# Mutations in a minibinder against a phage terminase small subunit

The binder covers a largely helical surface of the phage terminase small subunit, where a methionine- and leucine-rich patch lies among charged residues and leads into an acidic C-terminal tail. All structures and binding changes described here are computational predictions rather than experimental observations.

Target sequence: MQNPELSAEIERLKKEFPGADENKMRALEGLIEQAACERIYLRRLNQQALISGLVKIHPDNPQIQQTLPVSGEIAKHSAALTNIMDKLMKHLAVDMDDEEDGLSDYE

Starting binder, 79 residues: SPDYSEDEVYAEVLRAAREVYAERGGGDAKEIAREAARRVRERARERGEYSDRFLRRARRFFKPFAKPKPEILDIMLTN

The predicted pose of the binder on its target:
Amino acid sequence: MQNPELSAEIERLKKEFPGADENKMRALEGLIEQAACERIYLRRLNQQALISGLVKIHPDNPQIQQTLPVSGEIAKHSAALTNIMDKLMKHLAVDMDDEEDGLSDYE
Amino acid sequence: SPDYSEDEVYAEVLRAAREVYAERGGGDAKEIAREAARRVRERARERGEYSDRFLRRARRFFKPFAKPKPEILDIMLTN
């Protein structure tokens, strides 16, 4: 994988787990790579949507509309990203459970 | 169940964060997480509906958001 944008996203997400040992990072690596890919896909899709719009509106009757394929792809990849980020968030919370106890301002 | 599952704790924490995000029309993820944590704690104490274990676990889900760069929360709140 030779995409510098993807590599930068992967490294950015890895920084959220600074205390993870090698075994933990190996277990998370697939999720991190998937999340990075989904973010890049969504960036590209949103850029395309700025050009095409999300729907095609009939010029003579605005009530007649047709969804464009980019609309469905954005929804699919947004849902996928949400699912991946939920998993990463749960792993991050567990990692901090034993190390940063005692932030009393939340009690 | 006398104790909530991890998914139930997470869902309550995330729900509160999304409520704050919606009310403010966006904002800093760290500040949103702090207000969300306050609400979860207040709701639990006022209603007697959550155990001390639930409150300690919910606090743990907010700890990553106190970091200077809470990238994961930013993505979750903006996606």

Each step mutates the template, meaning the best binder so far, and is compared with it.

## The tail and the hydrophobic patch

Step 1 combines p.Arg34Asp, p.Arg59Ile and p.Ile72Val. Arg34 in helix 2 rests on target Tyr106, Arg59 in helix 3 pairs with target Asp101 and Glu107, and Ile72 in helix 4 contacts target Glu16, Phe17, Met85, Met89 and Leu92. Predicted affinity decreases, and no reliable pose emerges. Lost positive charge beside the acidic tail and reduced hydrophobic bulk could both contribute.

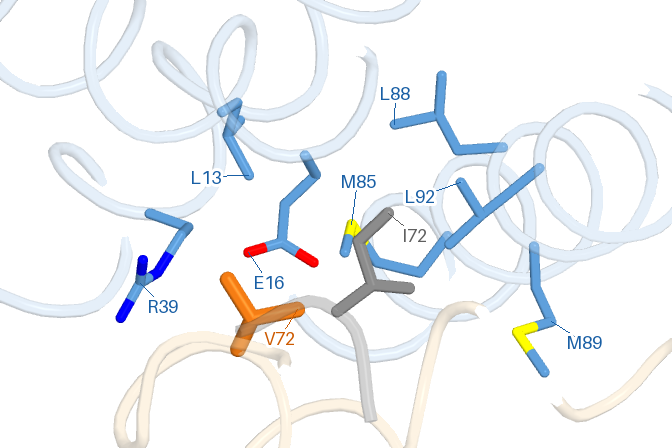
The p.Ile72Val site overlaid on the template pose near target Met85, Met89 and Leu92, with the old side chain gray, the new orange and target residues blue. Throughout, dashed lines are the polar contacts of just the one model drawn; only those that persist from model to model count as bonds in the text.

Step 2, p.Phe62Asp, replaces a helix 3 ring that lies against target Tyr106. The variant is a poorer predicted binder, with an uncertain placement. Aspartate probably suits this site badly because it exchanges aromatic packing for negative charge near an already acidic segment.

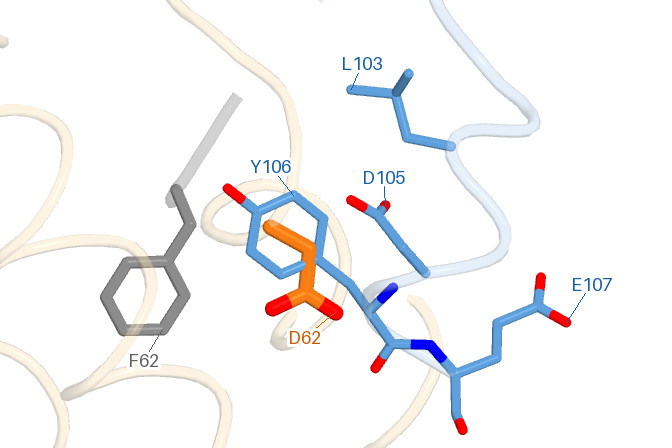
The p.Phe62Asp site on the template pose, with target Leu103, Asp105, Tyr106 and Glu107.

In step 3, p.Ile75Val shortens a helix 4 side chain touching target Arg39 and Met85. The modelled interface deteriorates, and the binder cannot be positioned reliably. In this template, valine may fall short of isoleucine's partners.

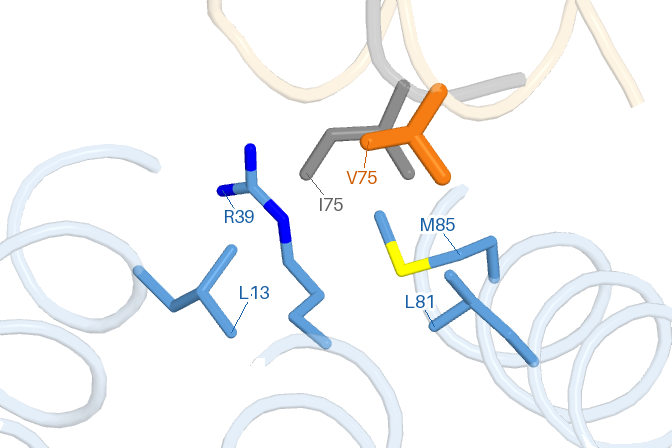
The p.Ile75Val site on the template pose, with target Arg39, Leu81 and Met85.

## The junction of binder helices 3 and 4

Step 4 joins p.Pro64Leu and p.Lys69Pro with p.Ile75Val. Pro64 in helix 3 contacts target Leu92 and Met96, loop residue Lys69 grazes target Glu16, and Ile75 meets target Arg39 and Met85. Predicted affinity increases greatly, and this variant becomes the template.

Leu64 keeps proline's partners and adds target Met89 and Ala93. Pro69 lies against target Glu16 and Arg39, while Val75 now meets target Leu42, Ser78 and Leu81. Binder Arg56 and Arg60 gain salt bridges to target Asp98, although the Arg59 bridge to target Glu107 and hydrogen bonds to target Glu16 disappear. Leucine may fill the patch better while proline stiffens the loop. Their shares cannot be separated, but valine's opposite result alone suggests that its effect depends on context.

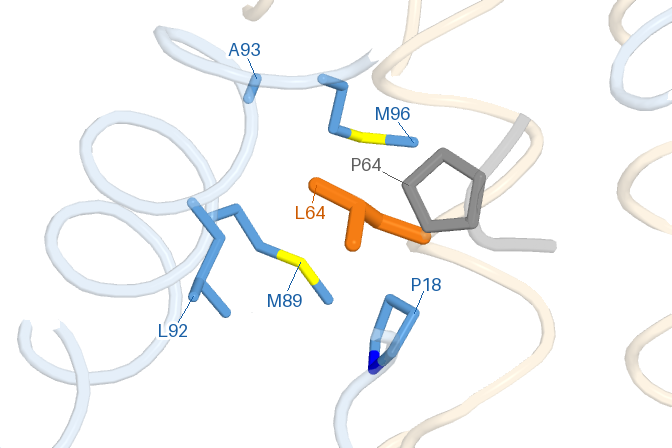
The p.Pro64Leu site with target Met89, Leu92, Ala93 and Met96.

Step 5 pairs p.Arg34Leu with p.Glu71Arg. Arg34 now only brushes target Asp105 and Tyr106, whereas Glu71 in helix 4 forms a salt bridge with target Arg39. The variant is predicted to bind far more weakly and has no dependable pose. Repulsion between the facing arginines is plausible, though not isolated here.

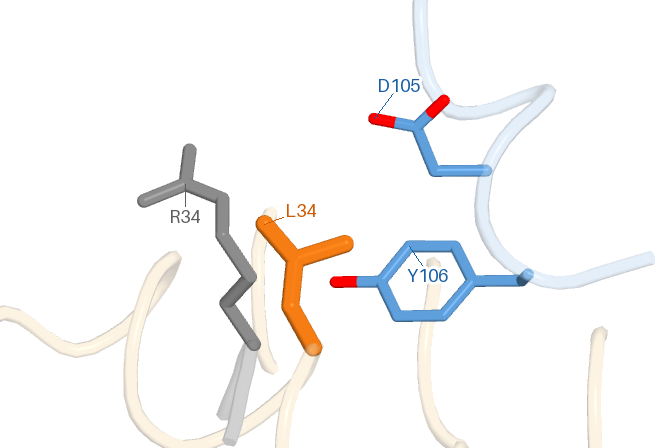
The p.Arg34Leu site with target Asp105 and Tyr106.

Step 6 changes only the partner of target Arg39, through p.Glu71Leu. This is expected to reduce affinity sharply, and the binding geometry is again unresolved. Leucine offers arginine neither opposite charge nor a side-chain hydrogen bond, suggesting that this site needs a polar partner.

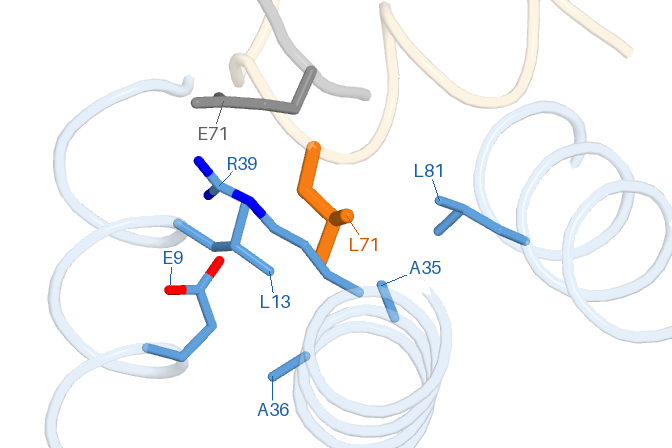
The p.Glu71Leu site on the template pose, with target Leu13, Arg39 and Leu81.

## The charged margins and the central patch

Step 7, p.Arg38Glu, reverses the charge of a helix 2 residue with no persistent target contact. Predicted affinity is essentially unchanged, so the template stays. Glu38 just reaches target Tyr106, and binder Arg56 loses its bridge to target Asp98. The position is probably too peripheral to matter much.

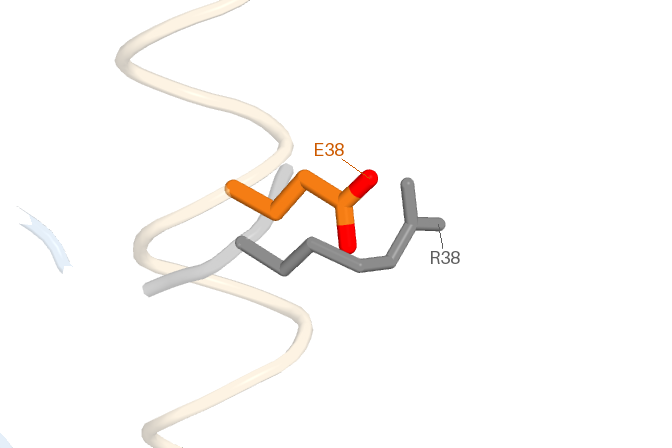
The p.Arg38Glu site, with no target residue near enough to draw.

Step 8 introduces p.Arg41Glu, p.Phe62Tyr and p.Pro69Asn. Arg41 in helix 2 skims target Glu107, Phe62 rests on target Tyr106, and Pro69 touches target Glu16 and Arg39. The result is a much poorer predicted binder whose position is uncertain. Repulsion from the tail, an ill-fitting hydroxyl or a looser loop could each be responsible.

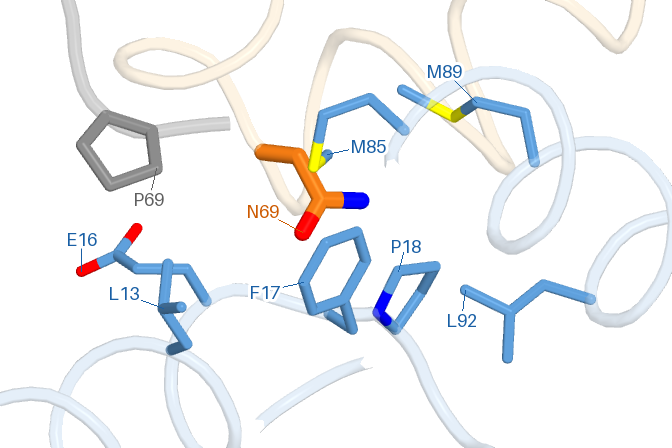
The p.Pro69Asn site on the template pose, with target Glu16, Phe17 and Pro18.

In step 9, p.Leu64Tyr enlarges the residue nestled among target Met89, Leu92, Ala93 and Met96. The modelled interface deteriorates. Tyrosine hydrogen-bonds to the backbone of target Leu92 but gives up Met96, and binder Arg56 and Arg60 both lose their bridges to target Asp98. The rigid ring may fit less well than leucine and displace neighbouring contacts.

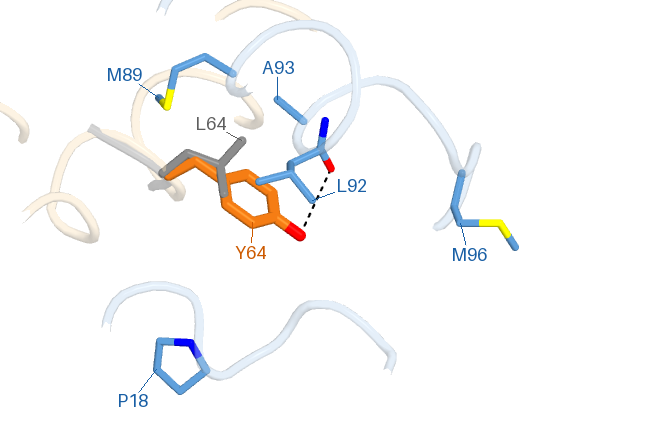
The p.Leu64Tyr site with target Met89, Leu92, Ala93 and Met96.

Step 10 applies p.Asp7Trp and p.Glu71Ala. Asp7 in helix 1 forms a salt bridge with target Lys90, as Glu71 does with target Arg39. Predicted affinity decreases steeply, with no trustworthy pose. Neither replacement can maintain its bridge. Step 6 makes position 71 a likely contributor, leaving the cost at position 7 unknown.

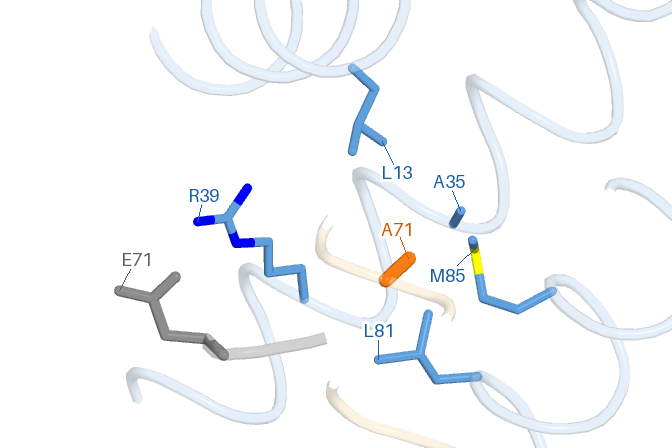
The p.Glu71Ala site on the template pose, with target Leu13, Arg39 and Leu81.

## Around target Met89 and Arg39

Step 11, p.Pro68Leu, alters a loop residue in marginal contact with target Met89. The variant is predicted to bind more tightly and becomes the template. Leu68 settles against that methionine, which binder Met76 ceases to touch, and binder Arg60 gains a hydrogen bond to the backbone of target Val94. The longer nonpolar side chain probably covers the patch more effectively.

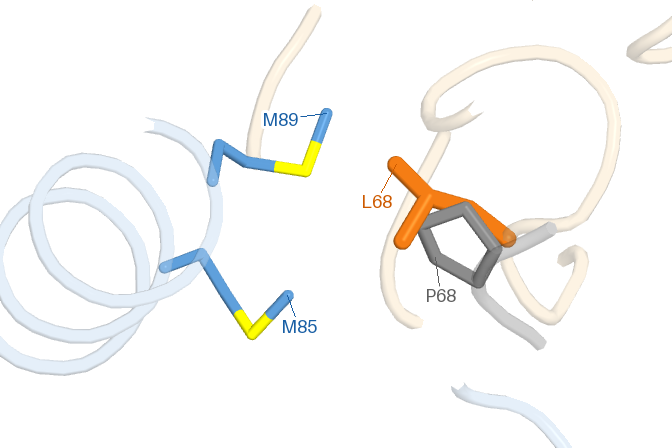
The p.Pro68Leu site with target Met85 and Met89.

In step 12, p.Glu71Gln neutralizes a residue that now bridges to both target Arg39 and Arg43. Predicted affinity holds about level, and the template is retained. Gln71 hydrogen-bonds to target Arg39. Given the leucine result, accepting a hydrogen bond may matter more here than carrying a full charge.

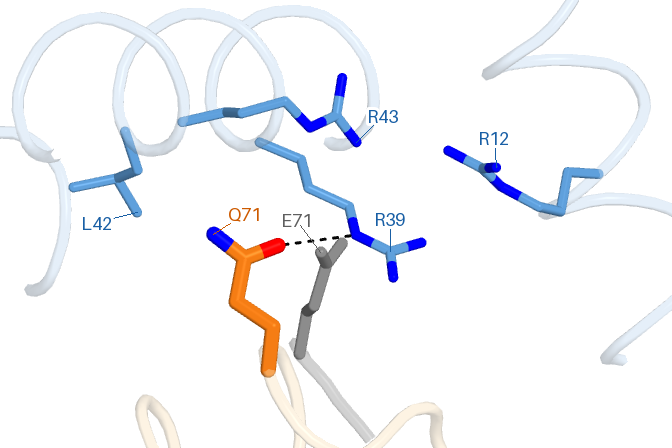
The p.Glu71Gln site with target Arg39, Leu42 and Arg43.

Step 13 comprises p.Leu14Met, p.Ala37Val and p.Phe65Pro. Leu14 in helix 1 grazes target Asp86, Ala37 in helix 2 lies against target Tyr106, and Phe65 in helix 3 touches target Met89. The modelled interface deteriorates markedly. Met14 has no lasting contact, Val37 meets target Leu103 instead, and Pro65 still reaches target Met89. Binder Ala33 loses target Tyr106, while Arg56 and Arg60 lose bonds to target Asp98 and Ala93, respectively. Valine may crowd the tail, or proline may distort helix 3.

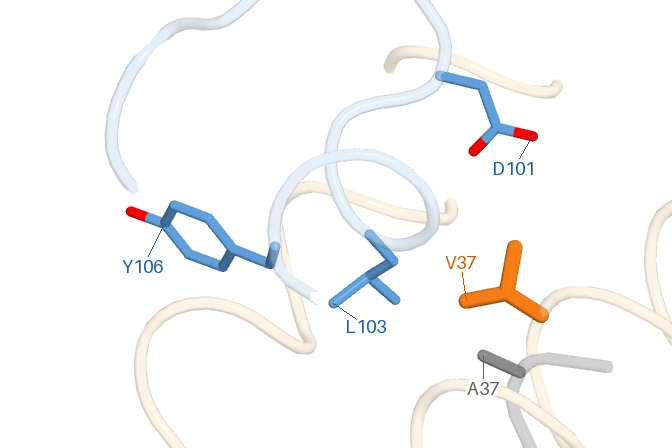
The p.Ala37Val site with target Asp101, Leu103 and Tyr106.

## Helix 4 and the outer positions

Step 14, p.Pro70Arg, concerns a helix 4 residue without a stable target partner. The variant is a comparable predicted binder and is not adopted. Arg70 also finds no partner, and losing the bridge from binder Arg56 to target Asp98 again appears tolerable.

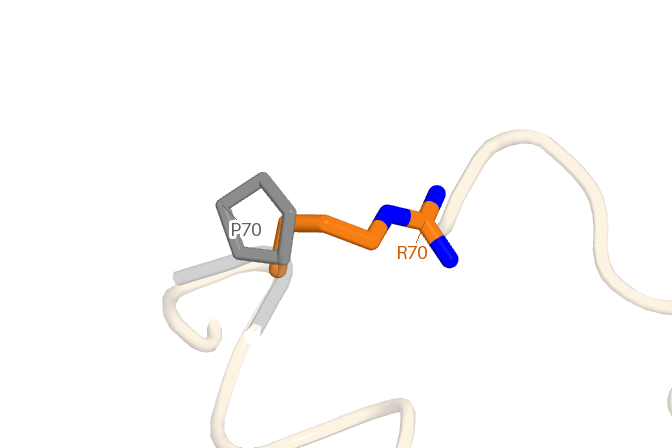
The p.Pro70Arg site, with no target residue within drawing range.

Step 15 couples p.Glu71Asp with p.Asn79Gln. Glu71 pairs with target Arg39 and Arg43, and the terminal Asn79 touches target Ser78 and Thr82. Together the mutations are expected to enhance affinity, and both enter the template. Asp71 keeps only the bridge to target Arg39, while Gln79 retains asparagine's partners. The contacts do not explain the gain, and neither mutation is tested alone.

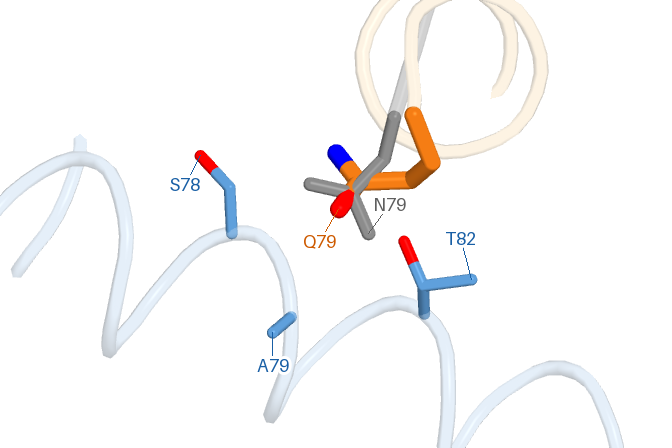
The p.Asn79Gln site with target Ser78, Ala79 and Thr82.

Step 16 makes p.Leu14Ile and p.Phe65Ile, at residues that respectively brush target Asp86 and rest on target Met89. The modelled interface is about as good as before, and the template stands. Ile14 has no regular contact, and Ile65 only skims target Met89. Binder Leu64 and Leu68 may already cover that methionine adequately.

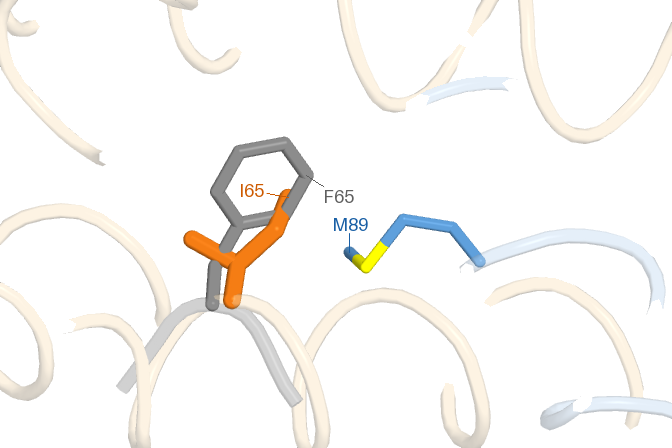
The p.Phe65Ile site with target Met89.

Step 17 brings together p.Glu12Ile and p.Ala17Leu in helix 1 and p.Leu55Gly in helix 3, none at a residue that consistently touches the target. Predicted affinity barely moves, so they are not kept. The replacements likewise lack partners, which probably explains the tolerance, although binder Arg60, Phe61 and Lys63 each shed a contact.

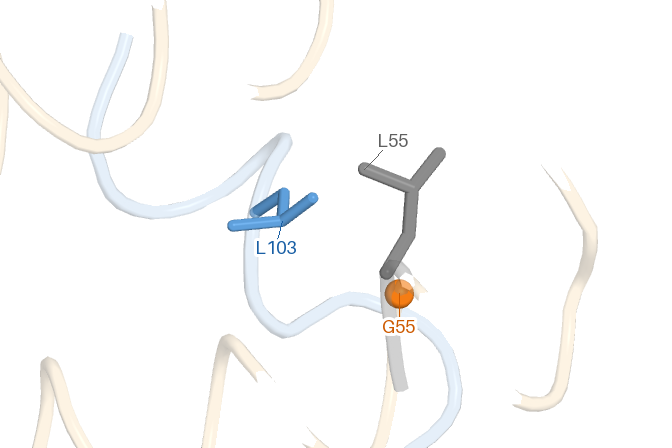
The p.Leu55Gly site with target Leu103.

## The interface as a whole

The best design is the step 15 template, carrying p.Pro64Leu, p.Pro68Leu, p.Lys69Pro, p.Glu71Asp, p.Ile75Val and p.Asn79Gln. It is predicted to bind far more tightly than the starting binder, and its interface is modelled with confidence.

Final binder: SPDYSEDEVYAEVLRAAREVYAERGGGDAKEIAREAARRVRERARERGEYSDRFLRRARRFFKLFAKLPPDILDVMLTQ

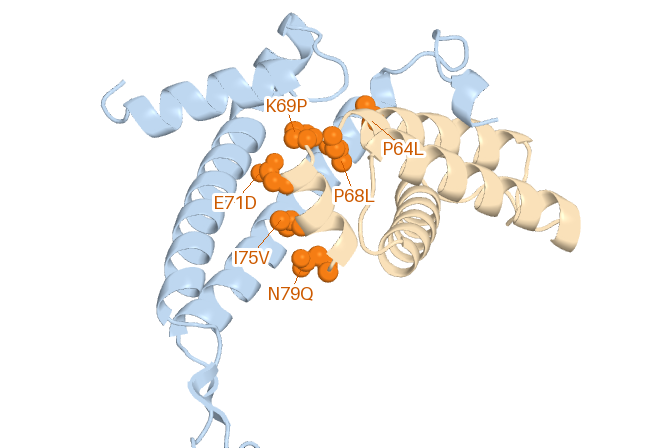
The final complex, with the target pale blue, the binder pale orange and side chains that differ from the start as orange spheres.

The predictions favor nonpolar coverage of target Met85, Met89, Leu92, Ala93 and Met96, supplied by binder Phe61, Leu64, Leu68, Ile72 and Met76. Leucine is preferred over tyrosine at position 64 and over proline at 68. Pro69 and Val75 are supported only in combination with Leu64. Facing target Arg39, binder position 71 favors an acid or a hydrogen-bond acceptor such as glutamine.

At the tail, the modelled interface places binder Phe62 and the small Ala37 against target Tyr106, with binder Arg34, Arg60 and Lys63 pairing with nearby acids. Binder Asp7 and Tyr10 hold target Lys90 and Asp86, though neither is tested alone. The predictions argue against aspartate at binder position 62 and leucine at 71 and, less directly because other mutations accompany them, against arginine or alanine at 71 and proline at 65.